Client: Which surface does this minibinder cover on the DUF3806 domain-containing protein from Prauserella shujinwangii?

The target sequence is: MSAGDMASAMRDRAGSFVAAQAAAGRSFTWEPAEVSRLDGVIEAFVRAEPDSAAEHDMVMSMGSYLGELLVAQAGGRWSYDQESSAATVLLPNGLVAYPHNKVAKRLHHGGDHSLFSYFWYATTRQLLPGSASRDCA

The 67-residue starting binder is: MKSKEDVVEFLMSLSDEELEDFARLQGRAALDAGDDAGRDEEETRREFRAWLAELLRLIAEERARNA

Predicted complex (target, then binder):
């Protein structure tokens, strides 16, 4: 699958998340600020005791949506990691994000794996010193 | 967040307790990202501490400007 095909597929999957939330009475836009709502969606989803098919759907749809918000906020592009057989978002700051895995971890390991906190971490690294140059003023 | 100023503004909106919780969650995010990349955990912790120190320095500077 080409990079353009991956990005298109991920946008379609993210659209499924938005459509599913709308069907449940929750309107989501494509503004990056929406990321602050995702932890609450997961909390409600877990309380409904989903089966594994529903969990897979949530991981794929919300993970794709999270990846789209990363692209919208920080730039970068969708790619594919052959070793993990996973779609990734390559960020300009050098971070490789695995948004589906992050949703899975949030779903299965609870609030210490906050999606908002991960998003903030992933999108602010280029604004502050880390492994990159300190002369970005 | 598009700039250092945006980052500082967000952090300045947090209470001390909220900032402590935020820092803890940022540590989890950093360890998780390092694990995804196959990085040594101790190296990830050192990098995170340096990054957090810079964040806290920026907050302190902004608090001094607003005093």
């Amino acid at each position: 699958m080409s990079a353009g095909d991956m990005a298109s597929a991920m946008r379609d999957r993210a659209g499924s998340f938005v459509a599913a939330q709308a069907a449940a009475g929750r309107s989501f836009t494509w503004e990056p600020a929406e990321v602050s709502r995702l932890d609450g969606v997961i909390e409600a989803f877990v309380r409904a005791e989903p089966d594994s098919a529903a969990e897979h759907d949530m991981v794929m749809s919300m993970g794709s949506y999270l990846g789209e918000l990363l692209v919208a906020q920080a730039g970068g592009r969708w790619s594919y990691d052959q070793e993990s057989s996973a779609a990734t978002v390559l960020l300009p700051n050098g971070l490789v994000a695995y948004p589906h895995n992050k949703v899975a971890k949030r779903l299965h390991h609870g609030g210490d794996h906050s999606l908002f906190s991960y998003f903030w971490y992933a999108t602010t690294r280029q604004l502050l010193p880390g492994s990159a140059s300190r002369d970005c003023a | 967040m598009k700039s250092k100023e945006d980052v500082v503004e967000f952090l300045m909106s947090l209470s001390d307790e909220e900032l402590e919780d935020f820092a803890r969650l940022q540590g989890r995010a950093a360890l998780d990202a390092g694990d995804d990349a196959g990085r040594d955990e101790e190296e990830t912790r050192r990098e995170f501490r340096a990054w957090l120190a810079e964040l806290l320095r920026l907050i302190a500077e902004e608090r001094a400007r607003n005093a």

Consultant: It covers a largely helical patch around the target's Trp120, Tyr121 and Leu128, and all three binder helices take part. Beside this patch is a charged edge, where binder Asp32 and Asp36 pair with target Lys102 and Lys105, and binder Arg24 with target Asp112. Every structure and outcome here comes from computation rather than measurement.

Client: What does the first step, binder Leu56 to Lys in the third helix, do?

Consultant: It is predicted to be advantageous. Neither side chain has a lasting contact with the target, although binder Lys4 now meets target Leu128. Lysine may suit an exposed position better, but the contacts offer no direct explanation. Lys56 is carried forward in the best design so far.

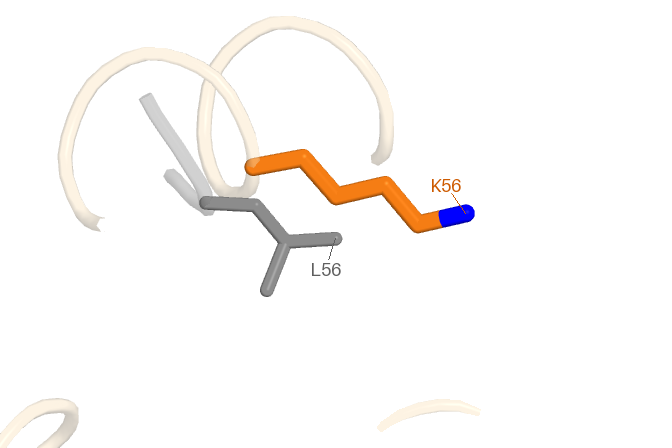
Binder Leu56 to Lys, with the old side chain gray and the new one orange; target residues, blue in close-ups, are too distant to appear here. Here and below, any dashes link polar atoms that lie close in one sampled model; the text follows the consensus of the predictions, so the two can differ.

Client: And its neighbor, Leu55 to Pro?

Consultant: That design is predicted to bind worse. Leu55 rests against target Trp120, whereas proline makes no steady contact, and binder Leu58 also leaves target Leu128. Proline lacks the backbone hydrogen that helices use for bonding, so it may disturb the third helix too. Leu55 stays.

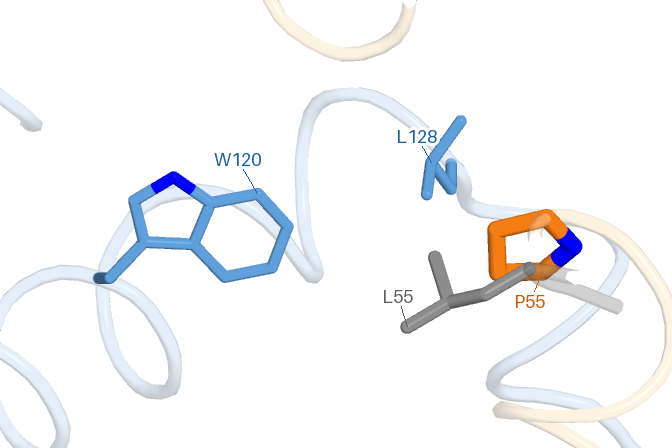
Binder Leu55 to Pro, with target Trp120 and Leu128.

Client: What about Trp51 to Gln, in the same helix?

Consultant: The mutation is predicted to be damaging. Tryptophan lies across target Tyr121, Thr124, Arg125 and Leu128, and glutamine keeps only Leu128. A smaller, polar side chain probably covers this surface poorly, so the mutation is dropped.

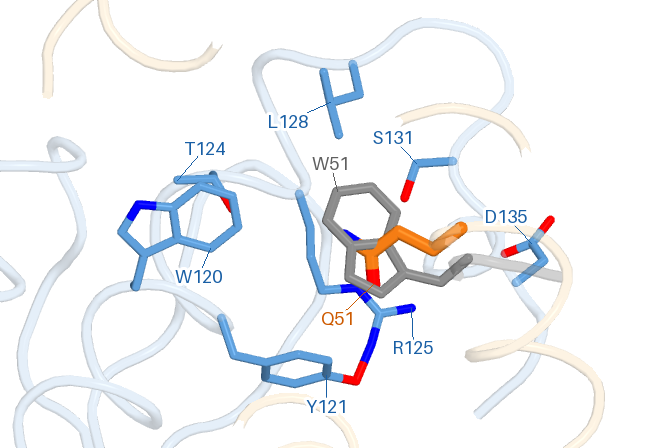
Binder Trp51 to Gln, with target residues including Tyr121, Thr124, Arg125 and Leu128.

Client: How does Leu55 to Phe fare?

Consultant: It is predicted to bind far worse. The ring gives up leucine's contact with target Trp120 and only grazes Leu127. Despite some new contacts elsewhere, binder Trp51 loses target Tyr121, and binder Asp36 loses its salt bridge to target Lys105. Leucine's shape seems to matter as well as its hydrophobicity.

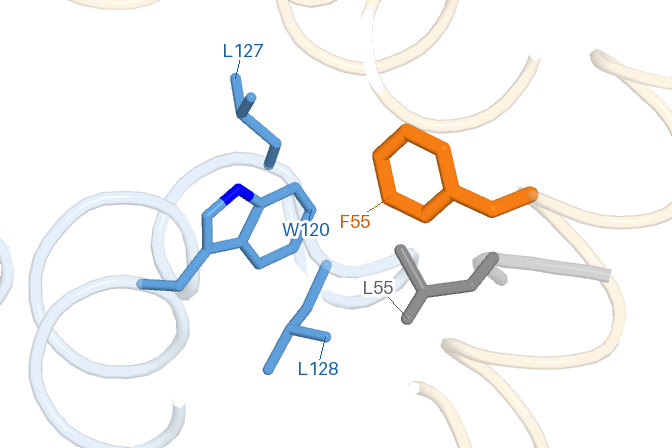
Binder Leu55 to Phe, with target Trp120, Leu127 and Leu128.

Client: In the second helix, what happens with Ala37 to Gly?

Consultant: This step is predicted to be damaging. Alanine just brushes target Tyr98, and glycine has no lasting contact. With so little packing at stake, the cost may come from glycine's flexibility, which tends to destabilize helices.

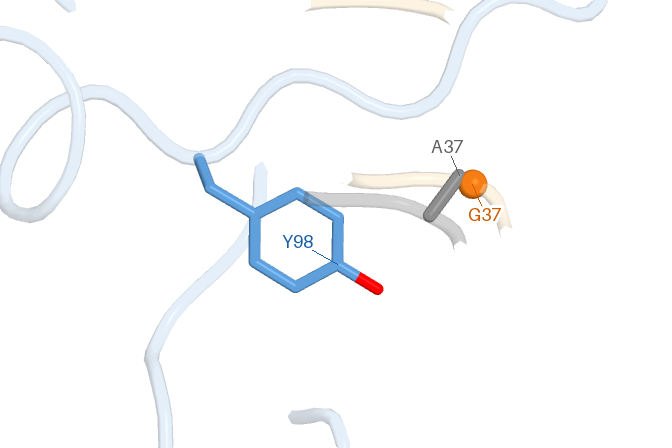
Binder Ala37 to Gly, with target Tyr98.

Client: What if Asp36 to Glu and Trp51 to Glu come together?

Consultant: The pair is predicted to be tolerated, with no clear change. Glu36, in the second helix, stays against target Tyr98, loses the hydrogen bond to Asn101 and switches its salt bridge from Lys105 to Lys102. Glu51 exchanges tryptophan's broad packing for a salt bridge to target Arg125. Charge pairing may offset the lost packing, but the two effects cannot be separated. Neither mutation is kept.

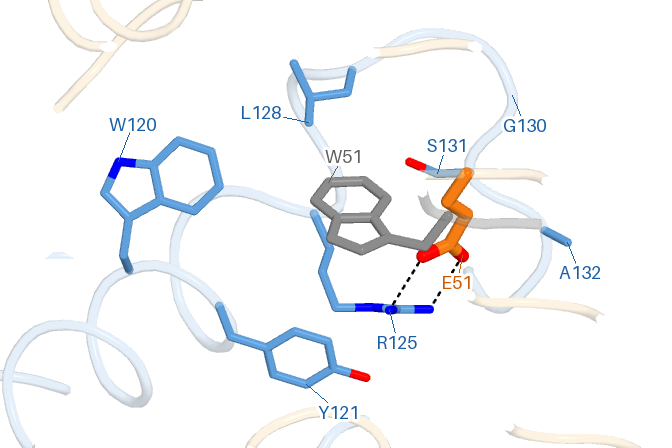
Binder Trp51 to Glu, with target residues including Tyr121, Arg125 and Leu128.

Client: And Ala30 to Gly, in the second helix?

Consultant: That is predicted to be severely damaging. Alanine's methyl group sits against target Tyr121, which glycine hardly reaches, and binder Leu55 comes away from target Trp120. The methyl probably provides both a close fit and a steadier helix.

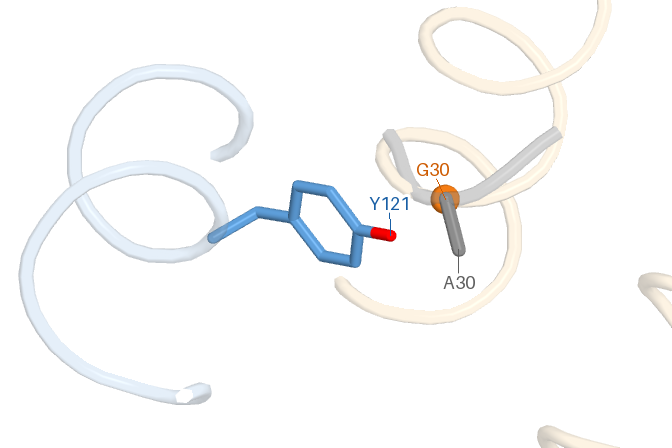
Binder Ala30 to Gly, with target Tyr121.

Client: What does Leu11 to Ile do in the first helix?

Consultant: The variant is predicted to bind worse. Leucine presses against target Trp120, while isoleucine only skims it. The two are the same size, so branching nearer the backbone probably fits this spot less well.

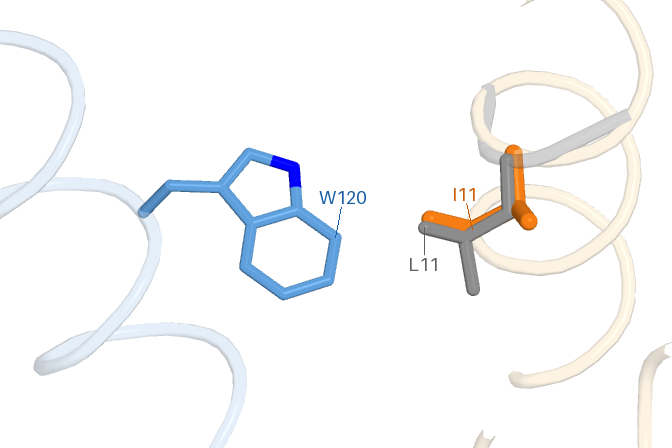
Binder Leu11 to Ile, with target Trp120.

Client: How about Asp35 to Ser together with Trp51 to Gln?

Consultant: Together they are predicted to be damaging. Serine loses the salt bridge from this second-helix position to target Lys105, and neighboring Asp36 loses its own. Gln51 replaces tryptophan's packing with a hydrogen bond to the backbone of target Pro129. Since glutamine is unfavorable alone, serine's share is unclear.

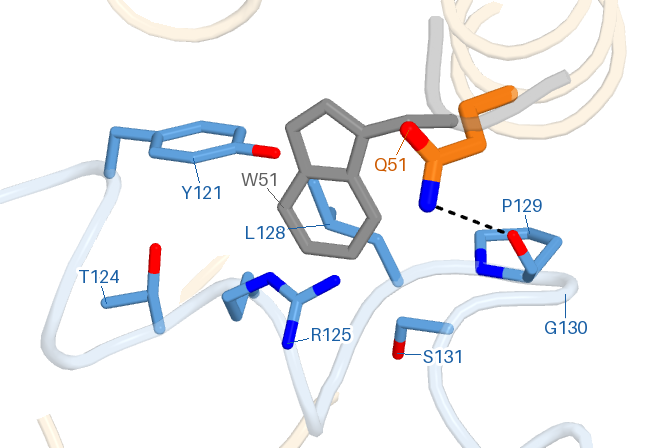
Binder Trp51 to Gln, with target residues including Tyr121, Arg125, Leu128 and Pro129.

Client: At the binder's N-terminus, what about Met1 to Tyr?

Consultant: It is predicted to bind much worse. Methionine lightly touches target Gln73 and Leu127. Tyr1 makes a backbone hydrogen bond to Gln73 and leans on target Trp120 and Thr124, but binder Leu55 and Trp51 lose target Trp120 and Tyr121, respectively. The new contacts may come at the expense of more useful ones.

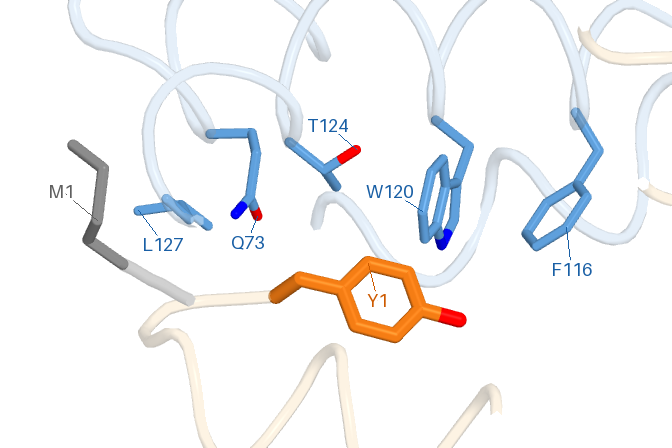
Binder Met1 to Tyr, with the old binder laid onto the new pose and target residues including Gln73, Trp120 and Thr124.

Client: And Leu25 to Tyr, in the second helix?

Consultant: This mutation is predicted to be damaging. Tyrosine retains leucine's contact with target Asp112 and adds Ser114 and Ser117, so its own contacts do not explain the result. The best design so far still differs from the start only by Lys56.

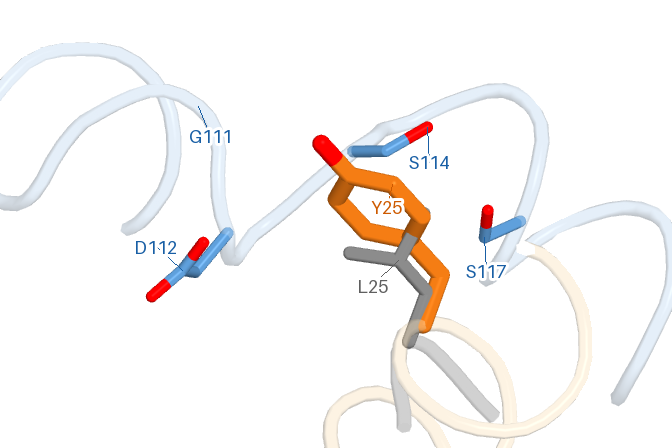
Binder Leu25 to Tyr, with target Gly111, Asp112, Ser114 and Ser117.

Client: What comes of Trp51 to Met?

Consultant: The design is predicted to bind better. Methionine covers the same target residues as tryptophan: Tyr121, Thr124, Arg125 and Leu128. Binder Glu47 gains a salt bridge to Arg125, and binder Glu54 and Leu55 replace Lys4 and Leu58 against Leu128. A slimmer hydrophobic side chain may let the third helix settle more comfortably. Met51 joins Lys56 in the best design so far.

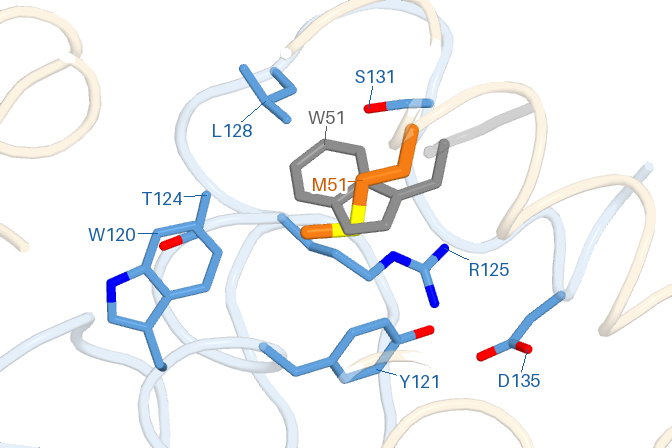
Binder Trp51 to Met, with target residues including Tyr121, Thr124, Arg125 and Leu128.

Client: Next door, what does Ala50 to Pro do?

Consultant: It is predicted to be strongly damaging. Neither residue has a steady target contact, but binder Met51 loses target Thr124. Proline may reshape the helix in a way that suits this neighbor poorly. The best design so far is unchanged.

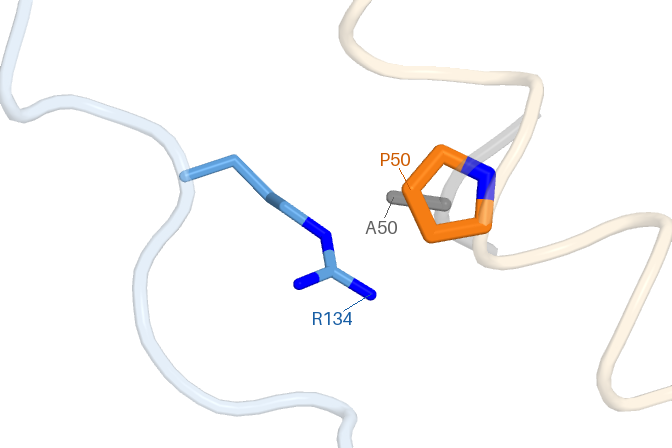
Binder Ala50 to Pro, with target Arg134.

Client: How does Ala29 to Leu fare in the second helix?

Consultant: That variant is predicted to bind far worse. Alanine nestles against target Tyr118 and Tyr121, whereas leucine meets Ser117 and Tyr121. Meanwhile, binder Val7 and Leu11 lose target Trp120, and binder Phe10 loses target Phe116. The extra bulk probably shifts the binder and loosens its first helix from the target.

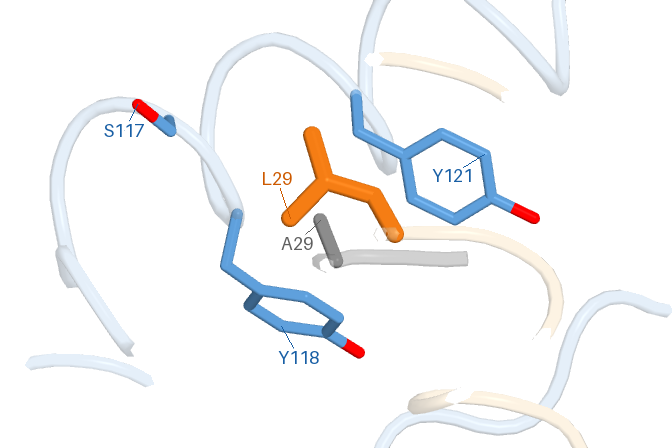
Binder Ala29 to Leu, with target Ser117, Tyr118 and Tyr121.

Client: What about Ala50 to Pro combined with Met51 to Phe?

Consultant: The combination is predicted to be advantageous. Pro50, like alanine, has no lasting contact, and Phe51 keeps methionine's target partners, Tyr121, Thr124, Arg125 and Leu128. Binder Phe48 now reaches Tyr121, although some hydrogen bonding to target Ser117 and binder Glu47's salt bridge disappear. Since proline alone is strongly unfavorable, phenylalanine makes the difference in its presence, perhaps by fitting the altered helix better. Whether proline then helps is unknown. Both are carried forward.

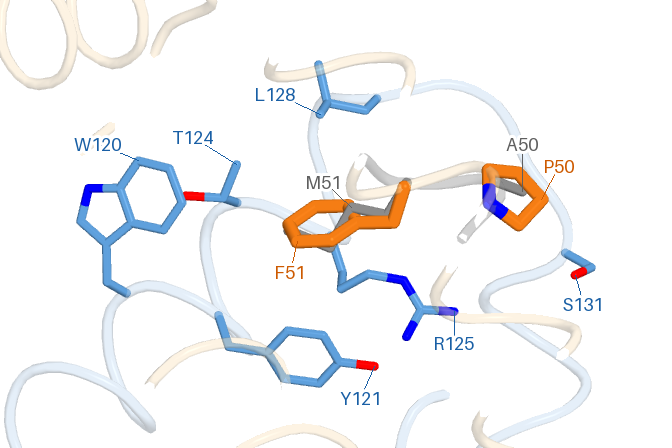
Binder Ala50 to Pro and Met51 to Phe, with target residues including Tyr121, Thr124, Arg125 and Leu128.

Client: And Leu11 to Phe, in the first helix?

Consultant: This step is predicted to be very damaging. Both side chains contact target Trp120. Binder Phe22 gains target Phe116 and Ser117, while binder Lys2 loses target Gln73. These changes do not readily explain so large a drop, though with the isoleucine result they suggest a preference for leucine's shape.

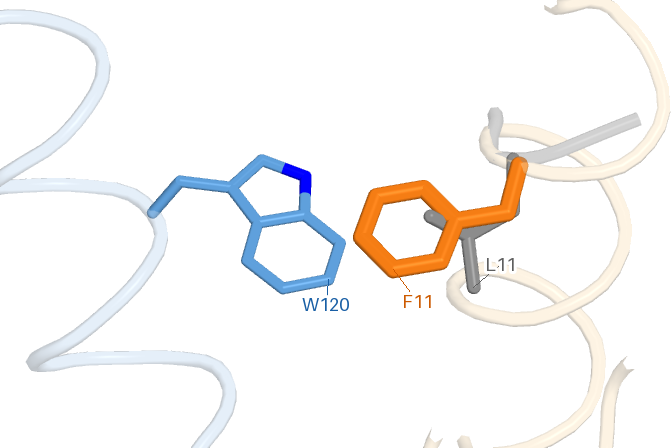
Binder Leu11 to Phe, with target Trp120.

Client: What happens with Met1 to Ile?

Consultant: It is predicted to bind much worse. Methionine only grazes target Gln73, while Ile1 forms a backbone hydrogen bond to it and reaches target Trp120. Binder Lys2 loses its contact with Gln73. As with tyrosine, drawing the terminus onto Trp120 seems unfavorable, though the contacts leave the cause uncertain.

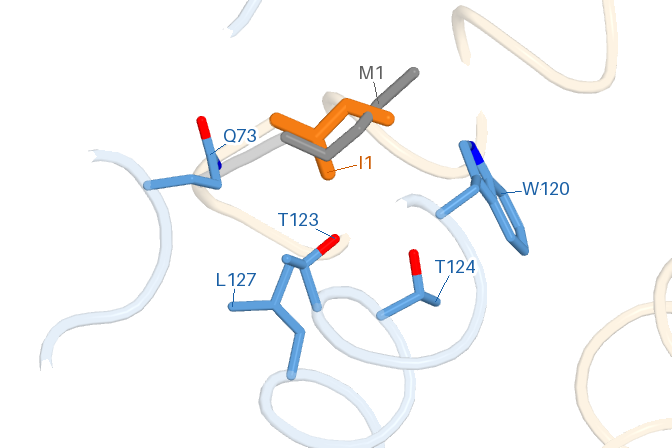
Binder Met1 to Ile, with target residues including Gln73, Trp120 and Thr124.

Client: And Arg39 to Glu, in the loop after the second helix?

Consultant: The charge reversal is predicted to be tolerated, leaving things about the same. Arginine forms a hydrogen bond to the backbone of target Arg134 and a salt bridge with Asp135, and glutamate keeps neither. Those contacts may add little because water competes for them. Arg39 stays.

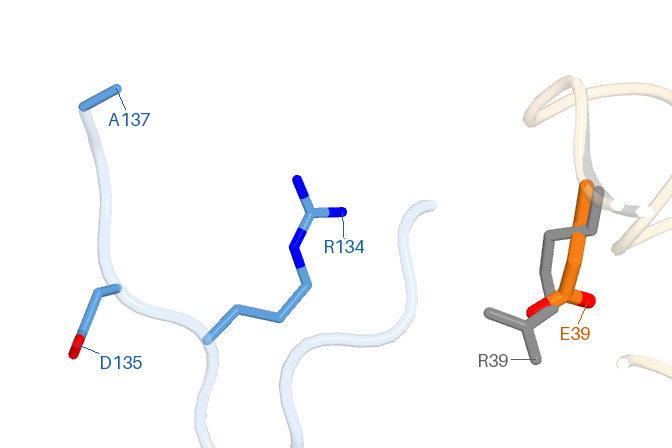
Binder Arg39 to Glu, with target Arg134, Asp135 and Ala137.

Client: Which design is best overall?

Consultant: The one carrying Ala50 to Pro, Trp51 to Phe and Leu56 to Lys. It is predicted to bind far better than the start, and its interface is modelled with confidence.

Its sequence is: MKSKEDVVEFLMSLSDEELEDFARLQGRAALDAGDDAGRDEEETRREFRPFLAELKRLIAEERARNA

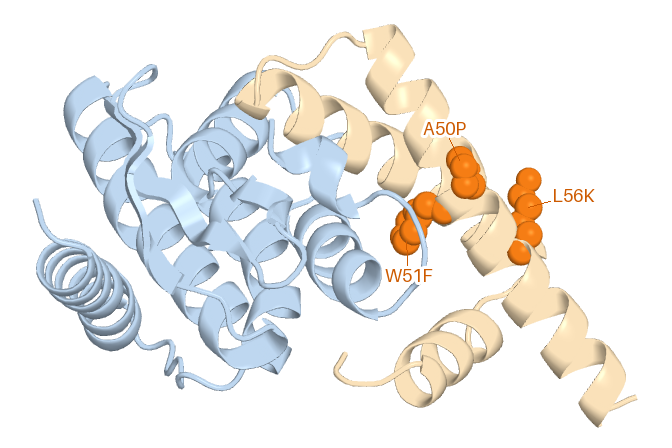
The whole final complex, with the target pale blue, the binder pale orange and the changed side chains, Pro50, Phe51 and Lys56, as orange spheres.

Client: What does this target want from a binder?

Consultant: The predictions favor closely fitted hydrophobic side chains around target Trp120 and Tyr121. That means leucine at binder positions 11 and 55 against the tryptophan, and alanine at 29 and 30 against the tyrosine. At binder position 51, spanning target Tyr121, Thr124, Arg125 and Leu128, they favor methionine over tryptophan, and phenylalanine with Pro50 most of all. Glutamate there is tolerated alongside Glu36.

Binder Val7, Phe10, Phe22 and Gln26 also surround Trp120, though no step tests them. At the edge, acidic binder residues 35 and 36 complement target Lys105, while the salt bridge from binder Arg39 appears dispensable.

On the binder, the predictions argue against glycine at 30 or 37, extra bulk at 25 or 29, isoleucine or phenylalanine at 11, proline or phenylalanine at 55, glutamine at 51, Pro50 beside Met51, and tyrosine or isoleucine at 1. They favor preserving the fit around the target's two central aromatic rings over simply adding contacts.